User: How does a small helical binder grip a site where a leucine and a phenylalanine sit among asparagines and charged side chains? The target is a DUF1993 domain-containing protein from Janthinobacterium.

Target sequence: MSVYAITISCFAQMLRSLTTLLTKGEERAQALGFEVQNLLDARLAPDMHTLARQVEFTCTQAQEAVCRLTRQALPRLATPADMRQAKALIEDTLAMLAAADHAAIDAGAQQPVSITLAGGLSFDMTGLEYALNWATPQFYFHLVTAYNILRHNGVPLGKAEYVQHMFAYARQA

Starting 66-residue minibinder: HMTRLEKAIEALKKAMQALSRWIKAASDDGDDAEAEFVHRVFSQVASAYGTLDHRHKYGPNAPPRD

Predicted complex (target, then binder):
Amino acid sequence: MSVYAITISCFAQMLRSLTTLLTKGEERAQALGFEVQNLLDARLAPDMHTLARQVEFTCTQAQEAVCRLTRQALPRLATPADMRQAKALIEDTLAMLAAADHAAIDAGAQQPVSITLAGGLSFDMTGLEYALNWATPQFYFHLVTAYNILRHNGVPLGKAEYVQHMFAYARQA
Amino acid sequence: HMTRLEKAIEALKKAMQALSRWIKAASDDGDDAEAEFVHRVFSQVASAYGTLDHRHKYGPNAPPRD
């Protein structure tokens, strides 16, 4: 099992889907004549993060996976203020994933990884445990929430957009 | 001549446009609580629009998008 494949490769293809989801949102806003910012500022509940924050957190989990598995300092991301910045953050994240050293990421699976929360609670894991039990659930939580915010606001999305990469595996007629 | 479905879709579209302008006005005034309130109403109308738009494009027998 390659930690690179289950993190870097999977996150990259899903980040490309996230760009597609956001673009569909823009097209819907343009077609209906409402502000694209209404989508970025939308949230599913008053105490849940906005779409803009969901994009930021999705990208954060992907970038932190590279940094934690290769023992680098963690990145600092800003919340995108508009759709241009949201898409730019995704592109910057994709560039970081593309530059990640495959062998270094896989070597990180056996190395210690620790996460400390704001209240001082710390989790000690191997890189493999981190990848499976923290990075993956956190990345998909925020990605799916972004999908759901857009869908809840009438953007015409379905599984075809969410897993657009699956068409590469389609059986030939 | 617009069908009842098309008329409803058009009404929801106009409501979304008006609500979007209200959100912007509240935000420009610095009234974040009002902007948040109106935004929740916008989302409800947008969801209804999505439902009728899907019906209009694909008919009553179209499978779910998921």

Model: It has to cover the greasy groups while satisfying their polar neighbours. Here two binder helices meet target L32, F34, N38 and N153, and a tail reaches target R151. All structures and changes in binding discussed here are computed, not measured.

User: Binder A46, in helix 2, rests against target N153. With A46M, would the complex be more or less stable?

Model: Less stable, by prediction. No reliable bound arrangement emerges, so new contacts are unknown. Methionine may need more room than alanine's pocket offers.

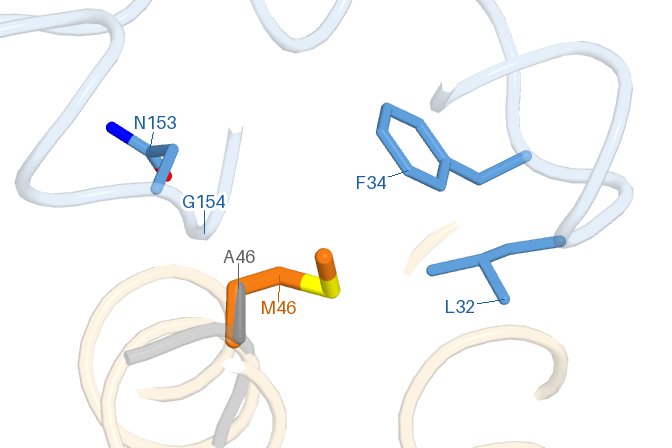
A46M near target L32, F34 and N153, with the old side chain gray, the new one orange and target residues blue. Each close-up shows one of several predicted models, with close polar atoms joined by dashes; the text counts only contacts that most of the models share.

User: Binder S20, in helix 1, touches target F34 and hydrogen-bonds to N38 and the E35 backbone. Is S20I favourable or unfavourable?

Model: Unfavourable in the model, which cannot place the binder with confidence. Isoleucine adds bulk and removes the hydroxyl, and either could matter.

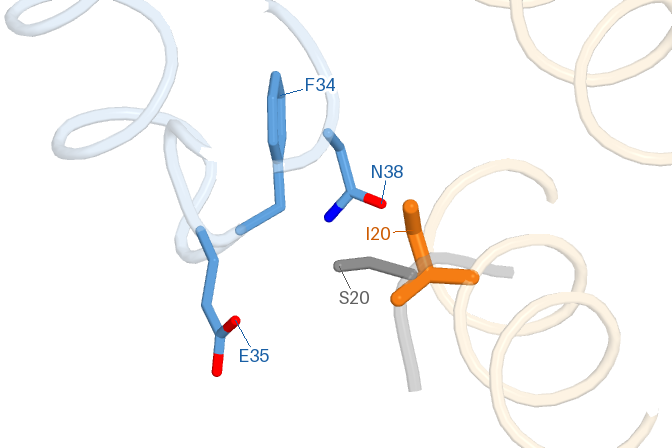
S20I with target F34, E35 and N38.

User: Would A46L, replacing the alanine beside target N153, compromise the binder's hold?

Model: Yes, a weaker hold is predicted, again without a dependable pose. With methionine also losing, space here seems tight.

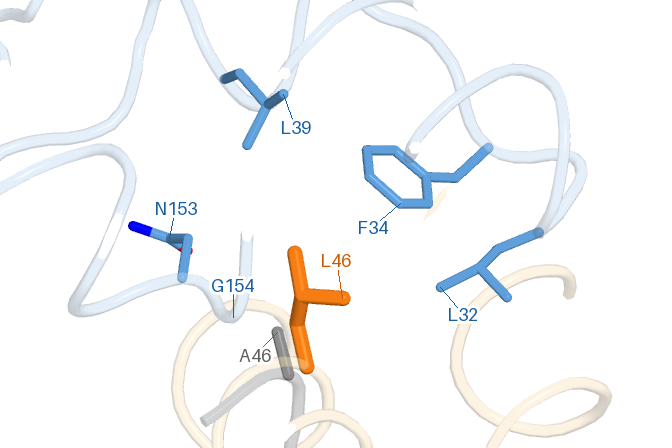
A46L with target L32, F34 and N153.

User: S20T keeps a hydroxyl where serine bonds to target E35 and N38. How does it rank against the reference, our best design so far?

Model: The reference is predicted to bind more strongly, and the variant's placement is uncertain. Threonine and isoleucine both branch next to the backbone, so crowding could explain both losses.

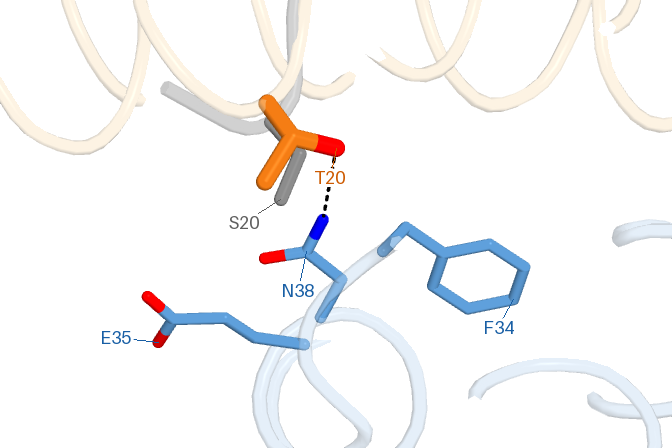
S20T with target F34, E35 and N38.

User: Binder K13, in helix 1, and Y49, in helix 2, both lean on target L32. Would you keep or drop K13R with Y49W?

Model: Drop it; predicted binding suffers, and no trustworthy pose remains. Larger groups may crowd L32, but neither mutation can be blamed individually.

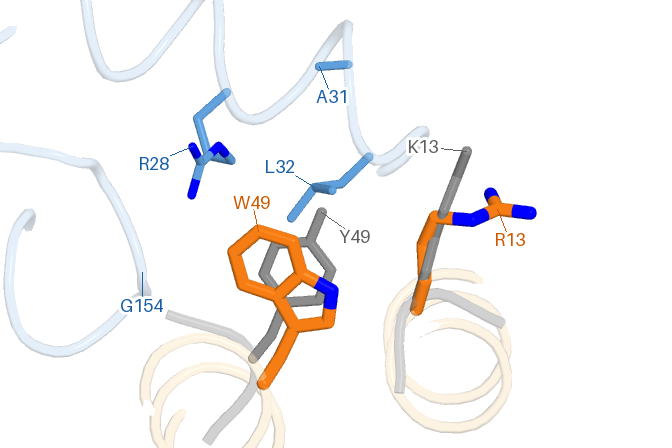
Y49W and K13R with target R28, A31 and L32.

User: In the binder's tail, R65 lies against target R151 and P156. Will R65K engage the target more strongly?

Model: No, about as strongly in the model. Lysine trades that packing for a hydrogen bond to the P156 backbone, apparently an even exchange. The starting design remains the reference.

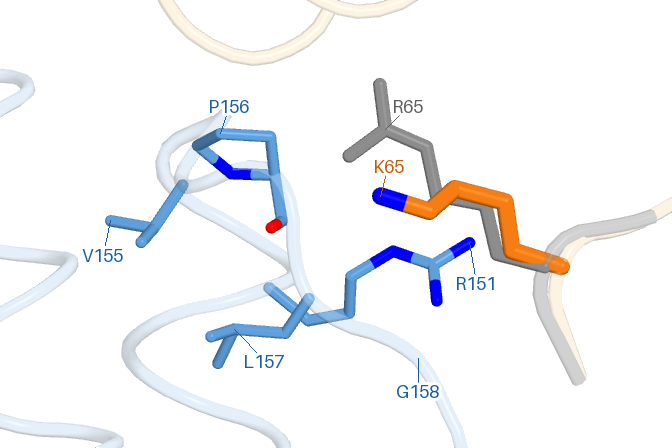
R65K with target R151 and P156.

User: Binder H39, in helix 2, hydrogen-bonds to the target's N38 backbone and contacts N38 and A42. Would H39N make the complex more or less stable?

Model: Much more stable, by prediction, and it becomes the reference. Asparagine keeps the hydrogen bond and sheds the packing. A compact amide probably reaches that backbone with less crowding than a ring.

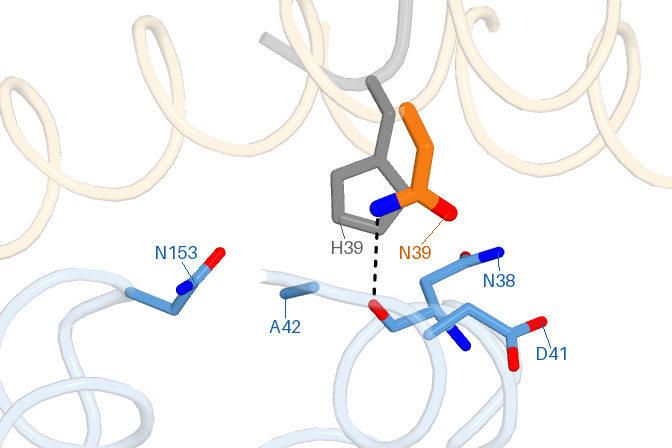
H39N with target N38, D41 and A42.

User: Binder Q44, in helix 2, has no lasting contact with the target. Is Q44E favourable or unfavourable?

Model: Favourable in the model, so E44 joins N39 in the reference. It only grazes target H152, which explains little. Its negative charge may suit the neighbourhood of target R151 and H152.

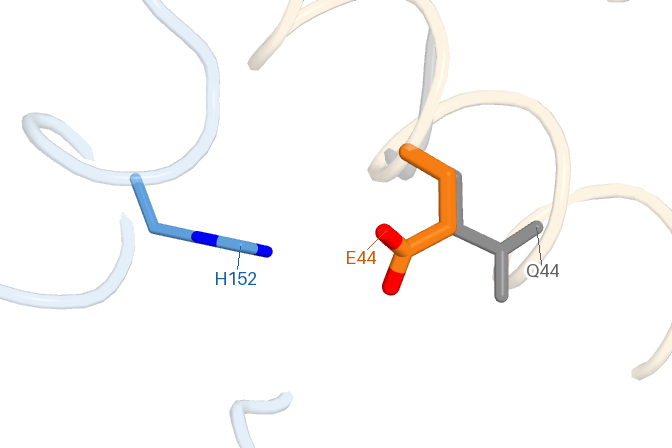
Q44E with target H152.

User: Binder M16, in helix 1, covers target L32 and F34. Would M16A compromise the hold?

Model: Yes, severely, according to the prediction. Alanine loses L32 and hardly reaches F34, while binder D66 slips off target K159. Uncovering the hydrophobic pair is the likely cost.

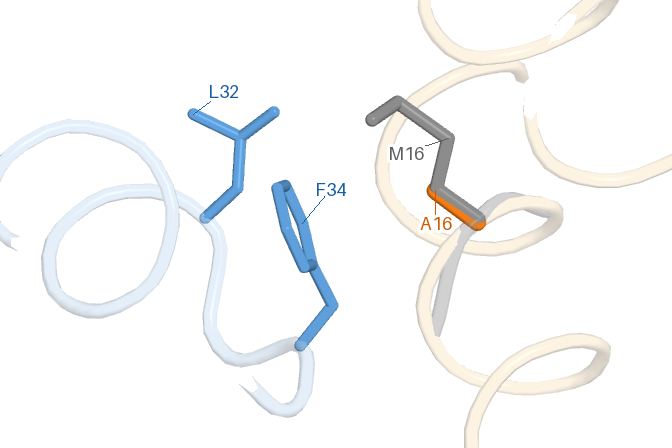
M16A with target L32 and F34.

User: Binder E44 just brushes target H152. Which binds more strongly, E44F or the reference?

Model: The reference, by prediction. Phenylalanine finds no stable partner, although binder D66 gains a backbone hydrogen bond with target K159. The mutation probably gives up a useful charge for an exposed greasy ring.

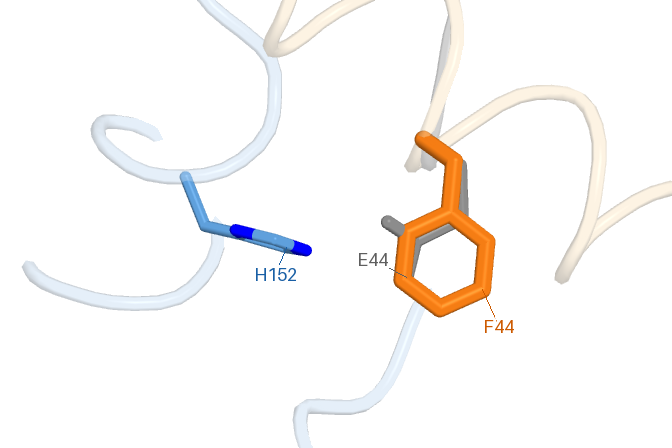
E44F with target H152.

User: Binder D53, in helix 2, forms a salt bridge with target R28. Keep or drop D53E?

Model: Either way; predicted binding doesn't shift, and the reference stands. The longer acid keeps the bridge. The binder's tail loses contacts with target Y147, R151 and P156, suggesting that these contribute little.

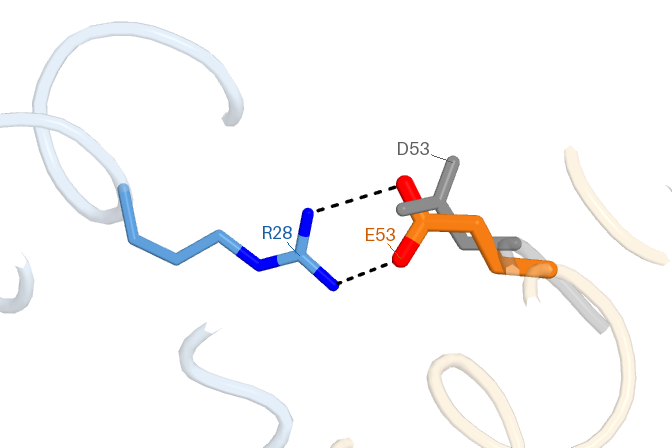
D53E with target R28.

User: Will E44P, replacing the glutamate that skims target H152, engage the target more strongly?

Model: No, far less strongly in the model. Proline makes no consistent contact; elsewhere, binder K24 meets target E35 and binder D66 leaves target K159. Lacking a backbone NH, proline probably distorts helix 2, which carries much of the interface.

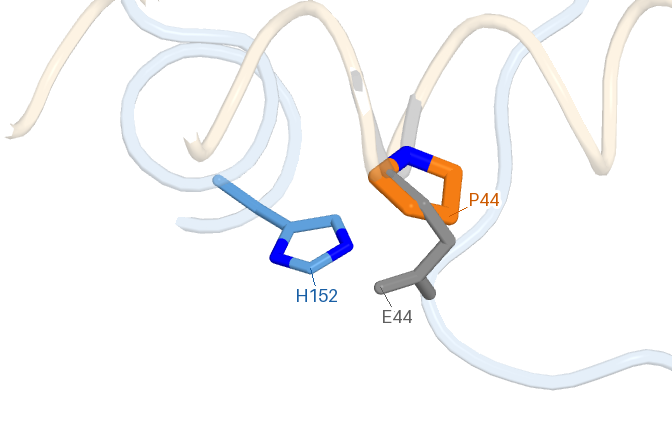
E44P with target H152.

User: In binder helix 2, F37 has no regular target contact, while Y49 now rests on target R28 and L32. With F37K and Y49H, is the complex more or less stable?

Model: More stable, by prediction, and both enter the reference. K37 stays clear of the target, while H49 keeps L32 and hydrogen-bonds to R28. The binder's A46 backbone also bonds to R28, binder D53 loses its bridge there, and binder R65 settles against target R151. The rearrangement around R28 may help, as may replacing an exposed phenylalanine; the credit cannot be divided.

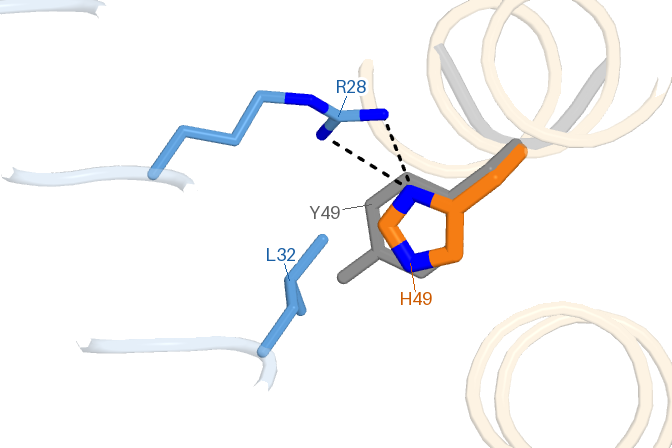
Y49H with target R28 and L32.

User: Binder N39 hydrogen-bonds to the target's N38 backbone. Is N39Q favourable or unfavourable?

Model: Unfavourable in the model. Glutamine keeps the bond and adds packing against target N38, D41 and A42. Like histidine, it touches more yet trails asparagine, suggesting that a short reach fits best.

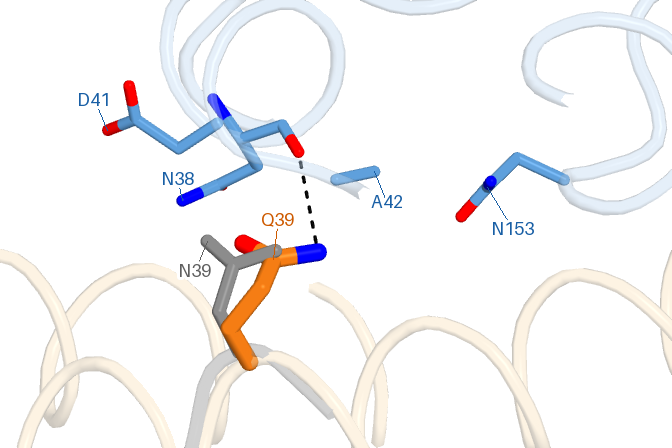
N39Q with target N38, D41 and A42.

User: The binder's terminal D66 hydrogen-bonds to target Y147 and forms a salt bridge with R151. Would D66L compromise the hold?

Model: Unlikely; the predicted hold stays about the same, and the reference keeps D66. Leucine only brushes target Y147, R151, G158 and K159. Polar bonds on an exposed tail may be worth little, since water competes for them.

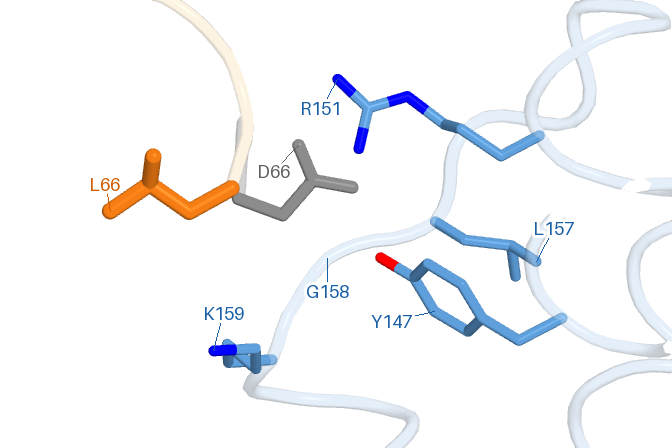
D66L with target Y147, R151, G158 and K159.

User: Binder S43, in helix 2, hydrogen-bonds to target N153. How does S43E rank against the reference?

Model: The reference is expected to bind more strongly. Glutamate loses that bond and lies against target A42 instead. In the tail, R65 leaves target R151 and D66 gains a backbone bond with target K159. The acid is probably too long to replace serine's close link.

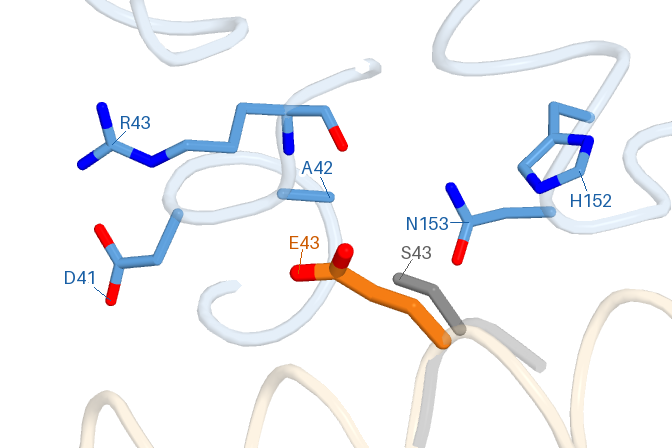
S43E with target A42, R43 and N153.

User: Binder F42, in helix 2, sits against target F34 and N38. Keep or drop F42Y?

Model: Drop it; predicted binding suffers badly. Tyrosine touches the same residues, while binder N39 gains a bond to the target's D41 backbone and binder R40 meets target P46. Those contacts don't explain the loss. The hydroxyl may be buried without a partner, or may push the helix aside.

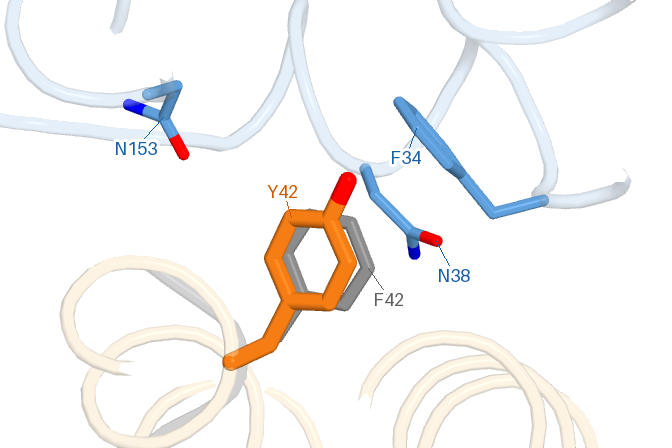
F42Y with target F34, N38 and N153.

User: Binder M16 covers target L32 and F34, and S20 touches F34 while bonding to E35 and N38. Will M16F with S20F engage the target more strongly?

Model: No, far less strongly by prediction, with no credible pose. Two rings probably overfill the space. The earlier losses at position 20 make S20F suspect, but M16F is never tested alone.

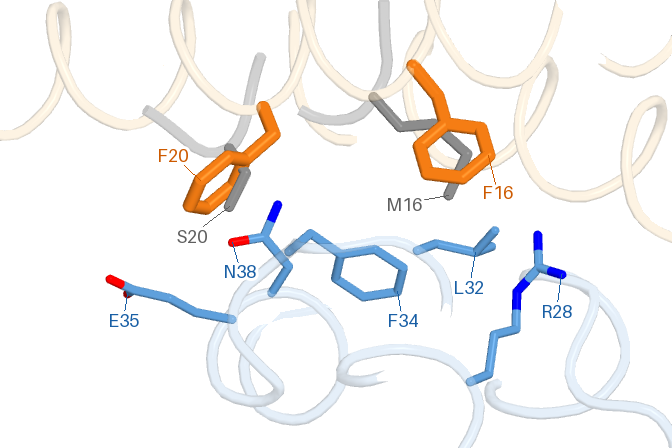
M16F and S20F with target L32, F34, E35 and N38.

User: Which design comes out best overall?

Model: The one carrying F37K, H39N, Q44E and Y49H. It is predicted to bind far better than the start, with a confidently modelled interface.

Final sequence: HMTRLEKAIEALKKAMQALSRWIKAASDDGDDAEAEKVNRVFSEVASAHGTLDHRHKYGPNAPPRD

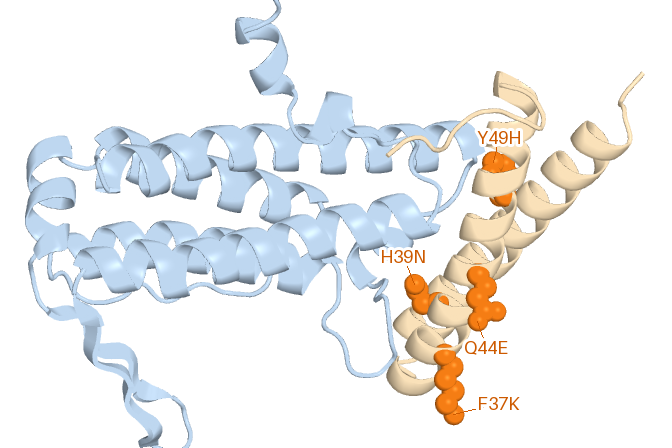
The final complex, with the target pale blue, the binder pale orange and side chains that differ from the start as orange spheres.

User: What does this target want from a binder?

Model: The predictions favour hydrophobic cover for target L32 and F34, supplied by binder M16 and F42. Around that, they favour small residues: binder S20 bonding to target E35 and N38, N39 to the N38 backbone, and S43 and A46 meeting N153. Glutamate is preferred at binder position 44, and H49 beside target R28 does well when paired with K37. Binder positions 53, 65 and 66 tolerate the substitutions tried.

They argue against added bulk at binder positions 20, 39, 43 and 46, trimming M16 to alanine, adding a hydroxyl to F42, and putting phenylalanine or especially proline at position 44. In these models, a close fit counts for more than extra contacts.